This review covers a nanobody designed against a methyltransferase from a viral metagenome.

Target sequence: MPVHRYIWWLPRPRKCKYPGGFPLHFEKKLLSLLRIAPGEVCQPFAGMCEYGLRIDVRREVKPDIIADAHHLPVKDNIFQLTLLDPPYSDDYSKELFGTGKVHPSQYNKEAVRITKPGGFVVLYHYYLPERIKDTKWYAIIALITRQYHRARIVSIFRKLKLIISLEQFLPGKKE

Starting nanobody sequence: EVQLVESGGGLVQAGGSLRLSCVASGITVSTSRLAWYRQPPGNERDWVATIAYGRTFYADSVKGRFTVSRDNAKNTLYLQMNSLEPEDTATYYCWDKRNDIWGQGTLVTVSS

Co-folded model of the target and the binder:
């Protein structure tokens, strides 16, 4: 199975009152690449981002929903794309010392749960992650904003379609 | 100018129902991302429910009891509140995400 590979040059990060905003036009370019409408997108660590249903525990970033990414008030299999931009463990461990911790296995499980079969789970990070359970690799984007800055790794996973072996229900037998 | 005006609050006994209205001007309710919040006496505003992209979402405390709907012709957002409990006593606000505008609120008091 081929994993698509891209290098994107998206200059100057969008100005945002809250740190961690995406580079200019990132969301639009991602949705165009995957052919997904904004209404089919969920962002559980949304911050001040503009597209999709935005979820965050912090009211000050004005999310659509105030909720914890480890327990989303969203039914199974709703969105075609779930976009994760979680806090990084090095920076976040210093901030979390009086608050809750971020657990990638838990928020990844929630992201997969709310995503439609055949839909996408996208992780925006500095590191290349391991494959998320119940998904397969679809694409990797090296995202470059300008000289002297670290690239971001955008990891795109496709949620496995439900492939319960229907051979048990087929009328024919091996003969 | 964007304005939101809530109404429909009042005194109701536990187990009762109320429907709140939020009449909007300066925005189009059918294409807006809107939410209901409530502020219990002496407390901060709590998120109750959201309508966005044609979908509705609810806080766990109200799920199954409260329903958000809208009337596009009247440019009005509704909150149907059933099986009311004393803990639902609060001032209820509607909020427009795009403009960060709140209504003035409508008081709901649930007596035991």
């Amino acid at each position: 199975m081929p994993v698509h590979r891209y290098i994107w040059w998206l200059p100057r990060p969008r100005k945002c009152k809250y740190p961690g905003g995406f580079p200019l036009h990132f969301e639009k370019k991602l949705l165009s690449l995957l052919r997904i409408a904004p209404g089919e997108v969920c962002q559980p660590f949304a911050g001040m981002c503009e597209y999709g249903l935005r979820i965050d525990v912090r009211r000050e970033v004005k999310p659509d929903i105030i909720a914890d990414a480890h327990h989303l008030p969203v039914k199974d299999n709703i969105f075609q794309l779930t976009l994760l931009d979680p806090p990084y463990s090095d920076d976040y461990s210093k901030e979390l010392f009086g608050t809750g911790k971020v657990h990638p296995s838990q928020y990844n499980k929630e992201a997969v749960r709310i995503t439609k079969p055949g839909g996408f789970v996208v992780l925006y990070h500095y590191y290349l992650p391991e494959r998320i359970k119940d998904t397969k690799w679809y694409a990797i984007i090296a995202l470059i904003t300008r000289q002297y800055h670290r690239a971001r790794i955008v990891s795109i996973f496709r949620k496995l379609k439900l492939i319960i072996s229907l051979e048990q229900f087929l009328p024919g037998k091996k003969e | 100018e964007v304005q939101l005006v809530e109404s429909g609050g009042g005194l109701v006994q536990a187990g009762g129902s109320l429907r709140l209205s939020c009449v909007a001007s300066g925005i189009t309710v059918s294409t807006s991302r809107l939410a209901w919040y409530r502020q219990p006496p002496g407390n901060e505003r709590d998120w109750v429910a959201t309508i966005a992209y044609g979908r509705t979402f609810y806080a766990d405390s109200v799920k199954g009891r409260f329903t958000v709907s809208r009337d596009n012709a009247k440019n009005t957002l509704y909150l149907q509140m059933n099986s009311l409990e004393p803990e639902d006593t609060a001032t209820y606000y509607c909020w427009d995400k795009r403009n960060d505008i709140w209504g003035q609120g409508t008081l709901v008091t649930v007596s035991s």

Every structure and every binding outcome described here was computed, not measured, and any of them could be wrong.

### Candidate 1: Arg55Lys

According to the prediction, Arg55Lys made the binder better at holding the target, and the swap was carried forward as the new incumbent. Position 55 is in CDR2 of the binder. The starting arginine formed a hydrogen bond to the backbone of the target's Gly39, a salt bridge with its Glu40 and a contact with its Ile78, but it also sat near the like-charged Lys116. Lysine kept the first three and added contact with the target's Phe79, while the clash of charge with Lys116 was no longer seen. Elsewhere, the binder's Arg33 lost a hydrogen bond to the backbone of Glu50. The gain may reflect a positive charge kept for Glu40 with less repulsion from Lys116.

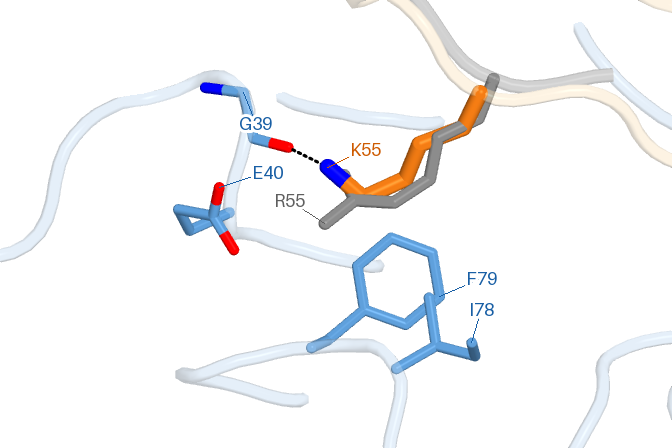
Arg55Lys in close-up, with the old side chain in gray, the new one in orange and the target's Gly39, Glu40, Ile78 and Phe79 in blue. Here and below, any dashes link polar atoms that lie close in one sampled model; only those that persist from model to model count as bonds in the text.

### Candidate 2: Ala52Gly with Asp100Tyr

Predicted outcome for Ala52Gly with Asp100Tyr: a large loss of affinity. The incumbent stayed in place. Ala52, in CDR2, had made only a slight contact with the target's Leu53. Asp100, in CDR3, had done more, resting against the target's Lys62 and forming a salt bridge with it. With both swaps in place, the model could not settle on a reliable placement for either new residue. Losing a negative charge opposite Lys62 probably hurt, but this pair alone could not show how the damage was shared.

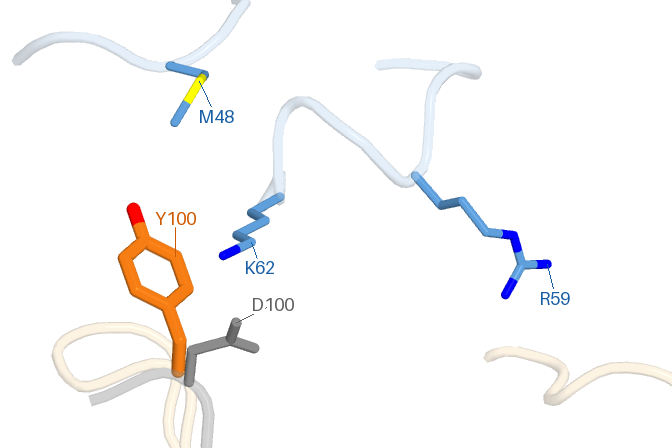
The Asp100Tyr swap from this pair, shown with the target's Met48, Arg59 and Lys62.

### Candidate 3: Arg33Leu with Tyr53Gln

Arg33Leu with Tyr53Gln left the binder much weaker, by prediction, and neither swap was kept. Arg33, in CDR1, had formed a salt bridge with the target's Asp64, along with a hydrogen bond to the backbone of Gly52. Tyr53, in CDR2, had lain against the target's Gly39 and Gly52. No trustworthy position emerged for the leucine or the glutamine, so their new contacts are unknown. Leucine carries no charge to answer Asp64, which is a likely part of the trouble, though the two swaps were not separated here.

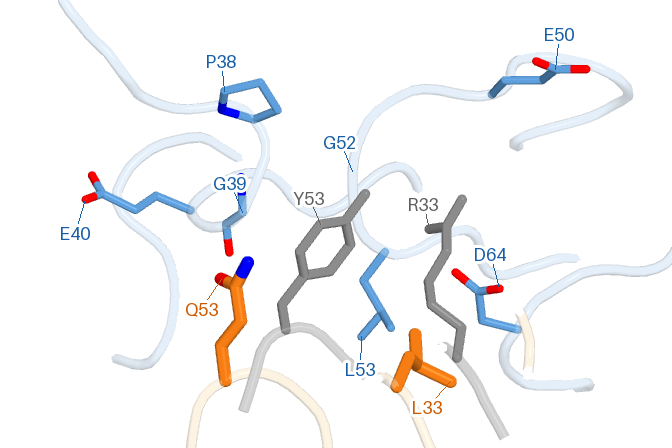
Arg33Leu and Tyr53Gln beside the target's Pro38, Gly39, Glu40, Glu50, Gly52, Leu53 and Asp64.

### Candidate 4: Asp100Tyr

Judged against the incumbent, the predicted effect of Asp100Tyr on binding was a reduction, plain but not large. The swap was dropped. This was the CDR3 change from candidate 2, now on its own. Tyrosine still rested against the target's Lys62, but the salt bridge was gone. Two neighbors in the binder also lost ground: Trp47 came away from the target's Ile66, and Lys97 no longer lay against Asp64, although its salt bridge there remained. The likeliest reason is that an uncharged ring could not replace aspartate's attraction to Lys62. The pair with Ala52Gly had been predicted to do worse still, so glycine at 52 may have added harm of its own.

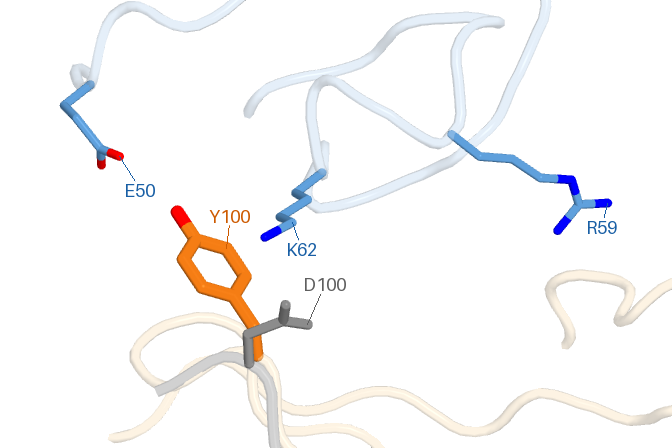
Asp100Tyr alone, with the target's Glu50, Arg59 and Lys62.

### Candidate 5: Tyr53Phe

According to the prediction, Tyr53Phe made the binder better at holding the target, and the result became the new incumbent. The swap removed only a hydroxyl group from this CDR2 side chain. The tyrosine had touched the target's Gly39 and Gly52, with no hydrogen bond recorded for its hydroxyl. Phenylalanine kept both contacts and gained one with the target's Leu53. A fully nonpolar ring probably suits that greasy neighbor better.

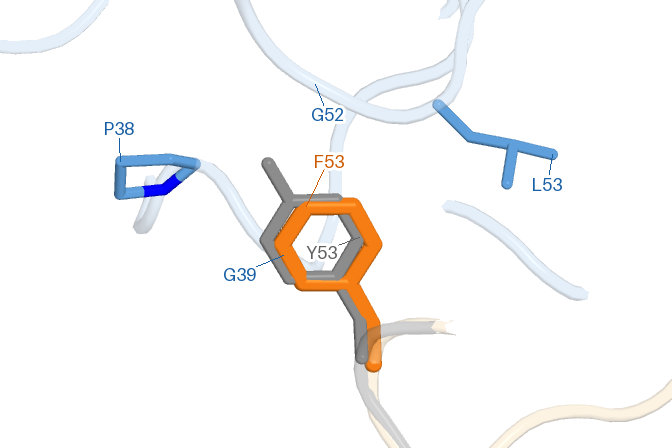
Tyr53Phe against the target's Pro38, Gly39, Gly52 and Leu53.

### Candidate 6: Thr31Asn

Predicted outcome for Thr31Asn: no real change in affinity. The incumbent was kept. Position 31 is in CDR1, and the threonine there had no steady contact with the target. Asparagine had none either. Both side chains are small and polar, and with nothing on the target for either to hold, a neutral result is what one would expect.

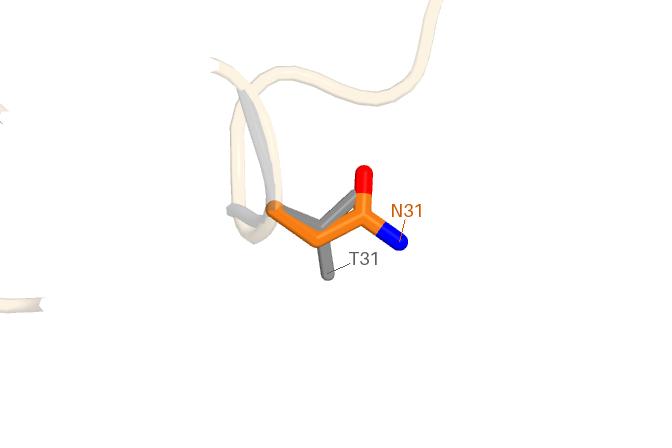
Thr31Asn, with no target residue close enough to be drawn.

### Candidate 7: Arg33Thr with Asp100Ala

Arg33Thr with Asp100Ala left the binder far weaker in the prediction, and the incumbent stood. The swaps removed two charged side chains at once. Arg33 had held the target's Asp64 through a salt bridge and the backbone of Gly52 through a hydrogen bond, while Asp100 had paired with Lys62. Neither replacement could be placed with confidence. Threonine and alanine are both uncharged, so the loss of two charge pairings is the natural suspect, with the blame undivided between them.

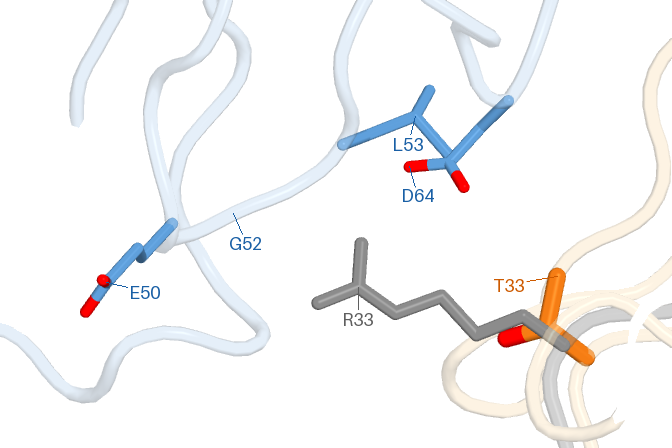
The Arg33Thr swap from this pair, near the target's Glu50, Gly52, Leu53 and Asp64.

### Candidate 8: Phe57Ala

Judged against the incumbent, the predicted effect of Phe57Ala on binding was a reduction, and the swap was not adopted. Phe57 is a CDR2 residue that had touched four nonpolar residues of the target: Leu53, Ile65, Val74 and Phe79. Alanine kept only the contact with Ile65. The binder's Thr50 picked up a contact with Ile65 as well, which evidently did not make up the difference. Alanine was probably too small to fill the space the ring had occupied.

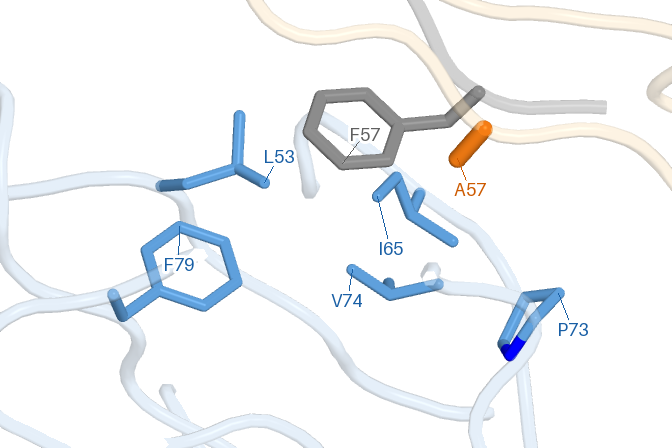
Phe57Ala among the target's Leu53, Ile65, Pro73, Val74 and Phe79.

### Candidate 9: Arg33Gly with Asp100Gly

According to the prediction, Arg33Gly with Asp100Gly made the binder much worse at holding the target. The incumbent was unchanged. These are the two positions altered in candidate 7, this time cut back to glycine, which has no side chain beyond a hydrogen. The salt bridges to the target's Asp64 and Lys62 therefore had nothing left to form them, and the model gave no dependable position for either glycine. That loss of charge likely explains much of the drop, but the pair cannot say which position mattered more.

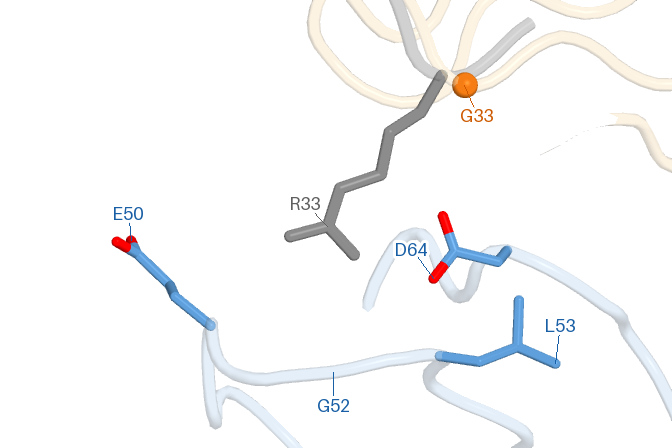
The Arg33Gly swap from this pair, near the target's Glu50, Gly52, Leu53 and Asp64.

### Candidate 10: Phe57Leu with Tyr58Leu

Predicted outcome for Phe57Leu with Tyr58Leu: a large loss of affinity. Neither swap was carried forward. Phe57 had filled the nonpolar patch made by the target's Leu53, Ile65, Val74 and Phe79, while Tyr58, beside it in CDR2, had only grazed Pro73. Neither leucine settled into a reliable pose. Leucine is nonpolar but lacks an aromatic ring, so greasiness alone may not be enough at 57. The change at 58 leaves that open.

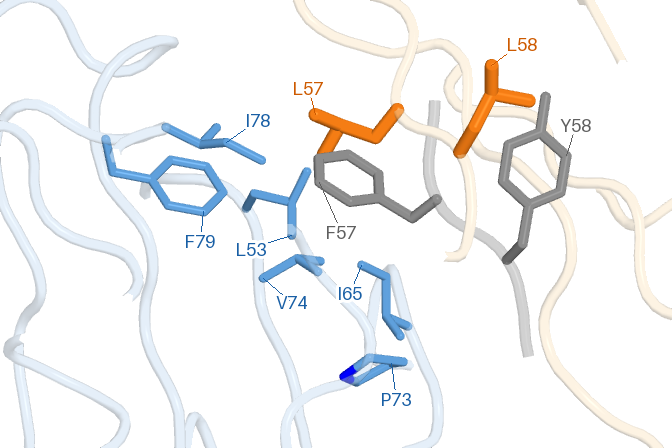
Phe57Leu and Tyr58Leu near the target's Leu53, Ile65, Pro73, Val74, Ile78 and Phe79.

### Candidate 11: Phe57Tyr

Phe57Tyr left the binder much weaker, by prediction, and the incumbent held its place. The swap added a single hydroxyl group to the ring. Tyrosine still touched all four of the target residues that phenylalanine had: Leu53, Ile65, Val74 and Phe79. The recorded damage lay next door, where the binder's Lys55 lost its hydrogen bond to the backbone of Gly39, its salt bridge with Glu40 and its contact with Phe79. A polar group placed in nonpolar surroundings may have disturbed the fit enough to cost the lysine its hold.

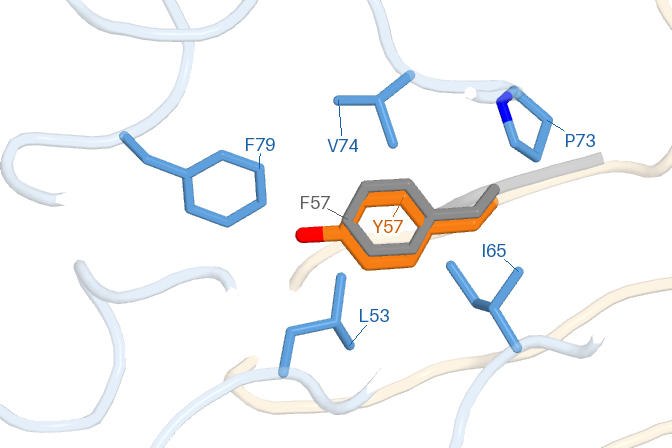
Phe57Tyr with the target's Leu53, Ile65, Pro73, Val74 and Phe79.

### Candidate 12: Lys97Pro

Judged against the incumbent, the predicted effect of Lys97Pro on binding was a reduction. The swap was rejected. Lys97, in CDR3, had lain against the target's Asp64 and formed a salt bridge with it. Proline made only faint contact with Lys62, Pro63 and Asp64, and the binder's Trp47 lost its contact with Ile66. The probable cause is that the short, uncharged proline could not keep a firm hold on Asp64.

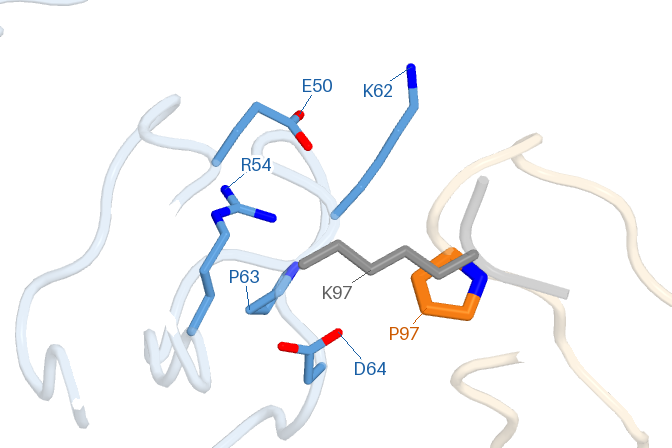
Lys97Pro with the target's Glu50, Arg54, Lys62, Pro63 and Asp64.

### Candidate 13: Phe57Thr

According to the prediction, Phe57Thr made the binder far worse at holding the target, so the incumbent remained. Threonine is smaller than phenylalanine, has no ring and carries a hydroxyl group. It replaced a side chain that had covered the target's Leu53, Ile65, Val74 and Phe79, and the model found no convincing position for it. A small, partly polar side chain is likely a poor match for that nonpolar patch.

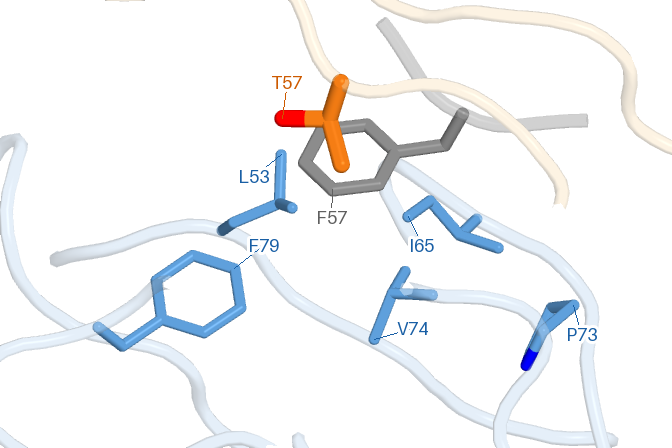
Phe57Thr with the target's Leu53, Ile65, Pro73, Val74 and Phe79.

### Candidate 14: Lys55Arg with Lys97Pro

Predicted outcome for Lys55Arg with Lys97Pro: a large loss of affinity. The incumbent was retained. The first swap undid the change made in candidate 1, and the second repeated candidate 12. Arg55 kept the hydrogen bond to Gly39's backbone and the salt bridge with Glu40, but it lost contact with the target's Ile78 and Phe79 and again sat near Lys116. Pro97 touched its surroundings only weakly, as before. The binder's Trp47 and Phe53 also lost contacts, with the target's Ile66 and Leu53 respectively. The pair was predicted to fare worse than Lys97Pro alone, which fits lysine being the better choice at 55.

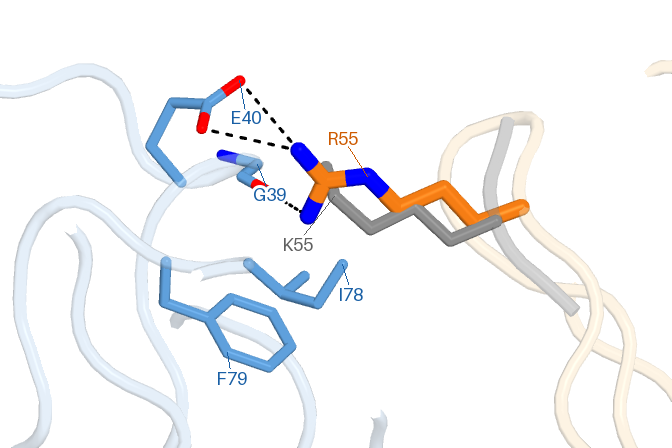
The Lys55Arg swap from this pair, with the target's Gly39, Glu40, Ile78 and Phe79.

### Candidate 15: Lys97Ala

Lys97Ala left the binder much weaker in the prediction and was not kept. Alanine gave up the salt bridge with the target's Asp64 and made only marginal contact with Lys62, Pro63 and Asp64. The binder's Trp95 gained a contact with Pro63, but Trp47 lost Ile66 and Lys55 lost Phe79. As with proline, the side chain was probably too short to hold Asp64. The contacts do not clearly explain why alanine was predicted to do worse than proline.

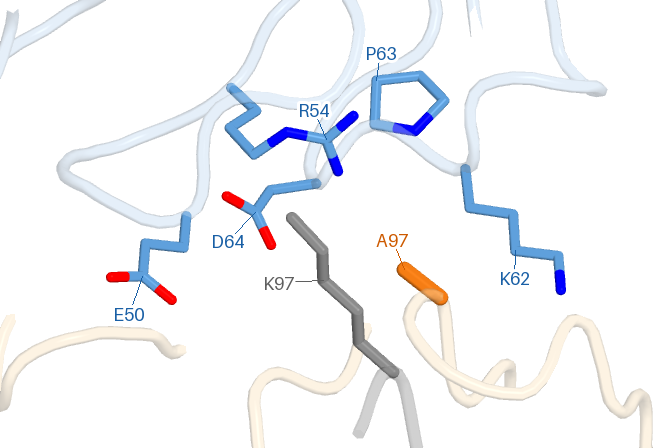
Lys97Ala with the target's Glu50, Arg54, Lys62, Pro63 and Asp64.

### Candidate 16: Lys55Gln with Phe57Trp

Judged against the incumbent, the predicted effect of Lys55Gln with Phe57Trp on binding was a large reduction, and both swaps were dropped. Lys55 had paired with the target's Glu40, and Phe57 had covered the nonpolar patch around Ile65. Neither glutamine nor tryptophan could be placed reliably. Glutamine has no charge for Glu40, and tryptophan is bulkier than phenylalanine. Either could have caused the loss, and nothing here separates them.

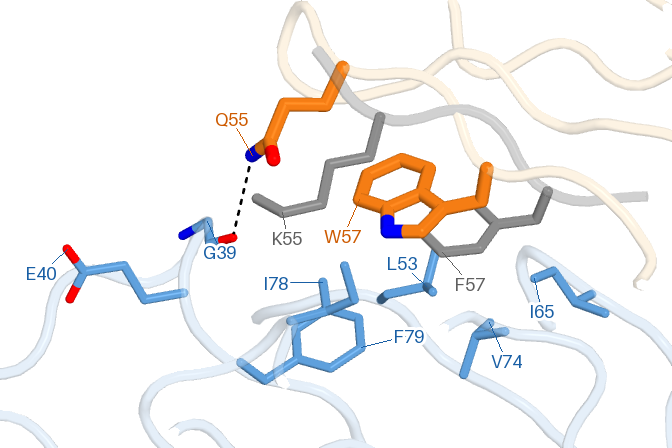
Lys55Gln and Phe57Trp with the target's Gly39, Glu40, Leu53, Ile65, Val74, Ile78 and Phe79.

### Candidate 17: Thr28Asp with Lys97Tyr

According to the prediction, Thr28Asp with Lys97Tyr made the binder better at holding the target, and the pair became the incumbent. Position 28, in CDR1, had no steady contact with the target before or after the swap. At 97, tyrosine gave up lysine's salt bridge with Asp64 but still lay against that residue, reached Pro63 as well and formed a hydrogen bond to Arg54. A large aromatic side chain that can also hydrogen-bond probably suited this mixed surface. The visible changes were at 97, but the swaps were never tested apart, so the credit stays shared.

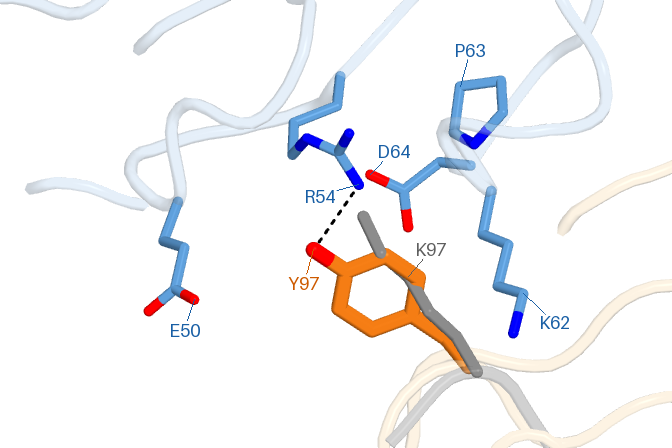
The Lys97Tyr swap from this pair, with the target's Glu50, Arg54, Lys62, Pro63 and Asp64.

### The overall best

The last incumbent was the best design of the run, predicted to bind far better than the starting nanobody. It carried four swaps: Thr28Asp, Tyr53Phe, Arg55Lys and Lys97Tyr.

Final nanobody sequence: EVQLVESGGGLVQAGGSLRLSCVASGIDVSTSRLAWYRQPPGNERDWVATIAFGKTFYADSVKGRFTVSRDNAKNTLYLQMNSLEPEDTATYYCWDYRNDIWGQGTLVTVSS

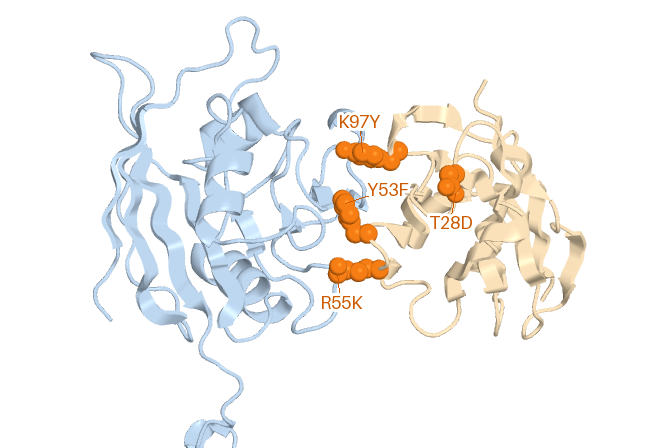
The whole final complex, with the target in pale blue, the binder in pale orange and the side chains that differ from the start as orange spheres.

### What this target wants from a binder

The predictions favor a nonpolar aromatic core in CDR2, ringed by charged side chains that match the target's own charges. Phenylalanine at 57 is the clearest requirement. Alanine, threonine and tyrosine each lost when tried alone, and leucine and tryptophan lost in pairs, so small, polar or differently shaped side chains are best avoided there. Phenylalanine is also favored at 53, where losing tyrosine's hydroxyl was predicted to help.

At 55, the predictions favor lysine, which answers Glu40 while touching Ile78 and Phe79. Arginine can make the same salt bridge but looked less suitable. Aspartate at 100 is worth keeping for Lys62, since tyrosine alone weakened the predicted binding. Arginine at 33 appears valuable for Asp64, though it was only ever replaced alongside another residue, so its own share is uncertain.

Position 97 needs a side chain with enough reach to hold the surface around Asp64. Proline and alanine fell short, while tyrosine did well in company with Thr28Asp, which suggests that a positive charge is not essential there. Positions 28 and 31 made no steady contact, and the one swap tested alone, at 31, changed nothing noticeable. The binder's Trp47, Thr50 and Trp95 also touch the target in the final model, but they were never varied, so their importance remains open.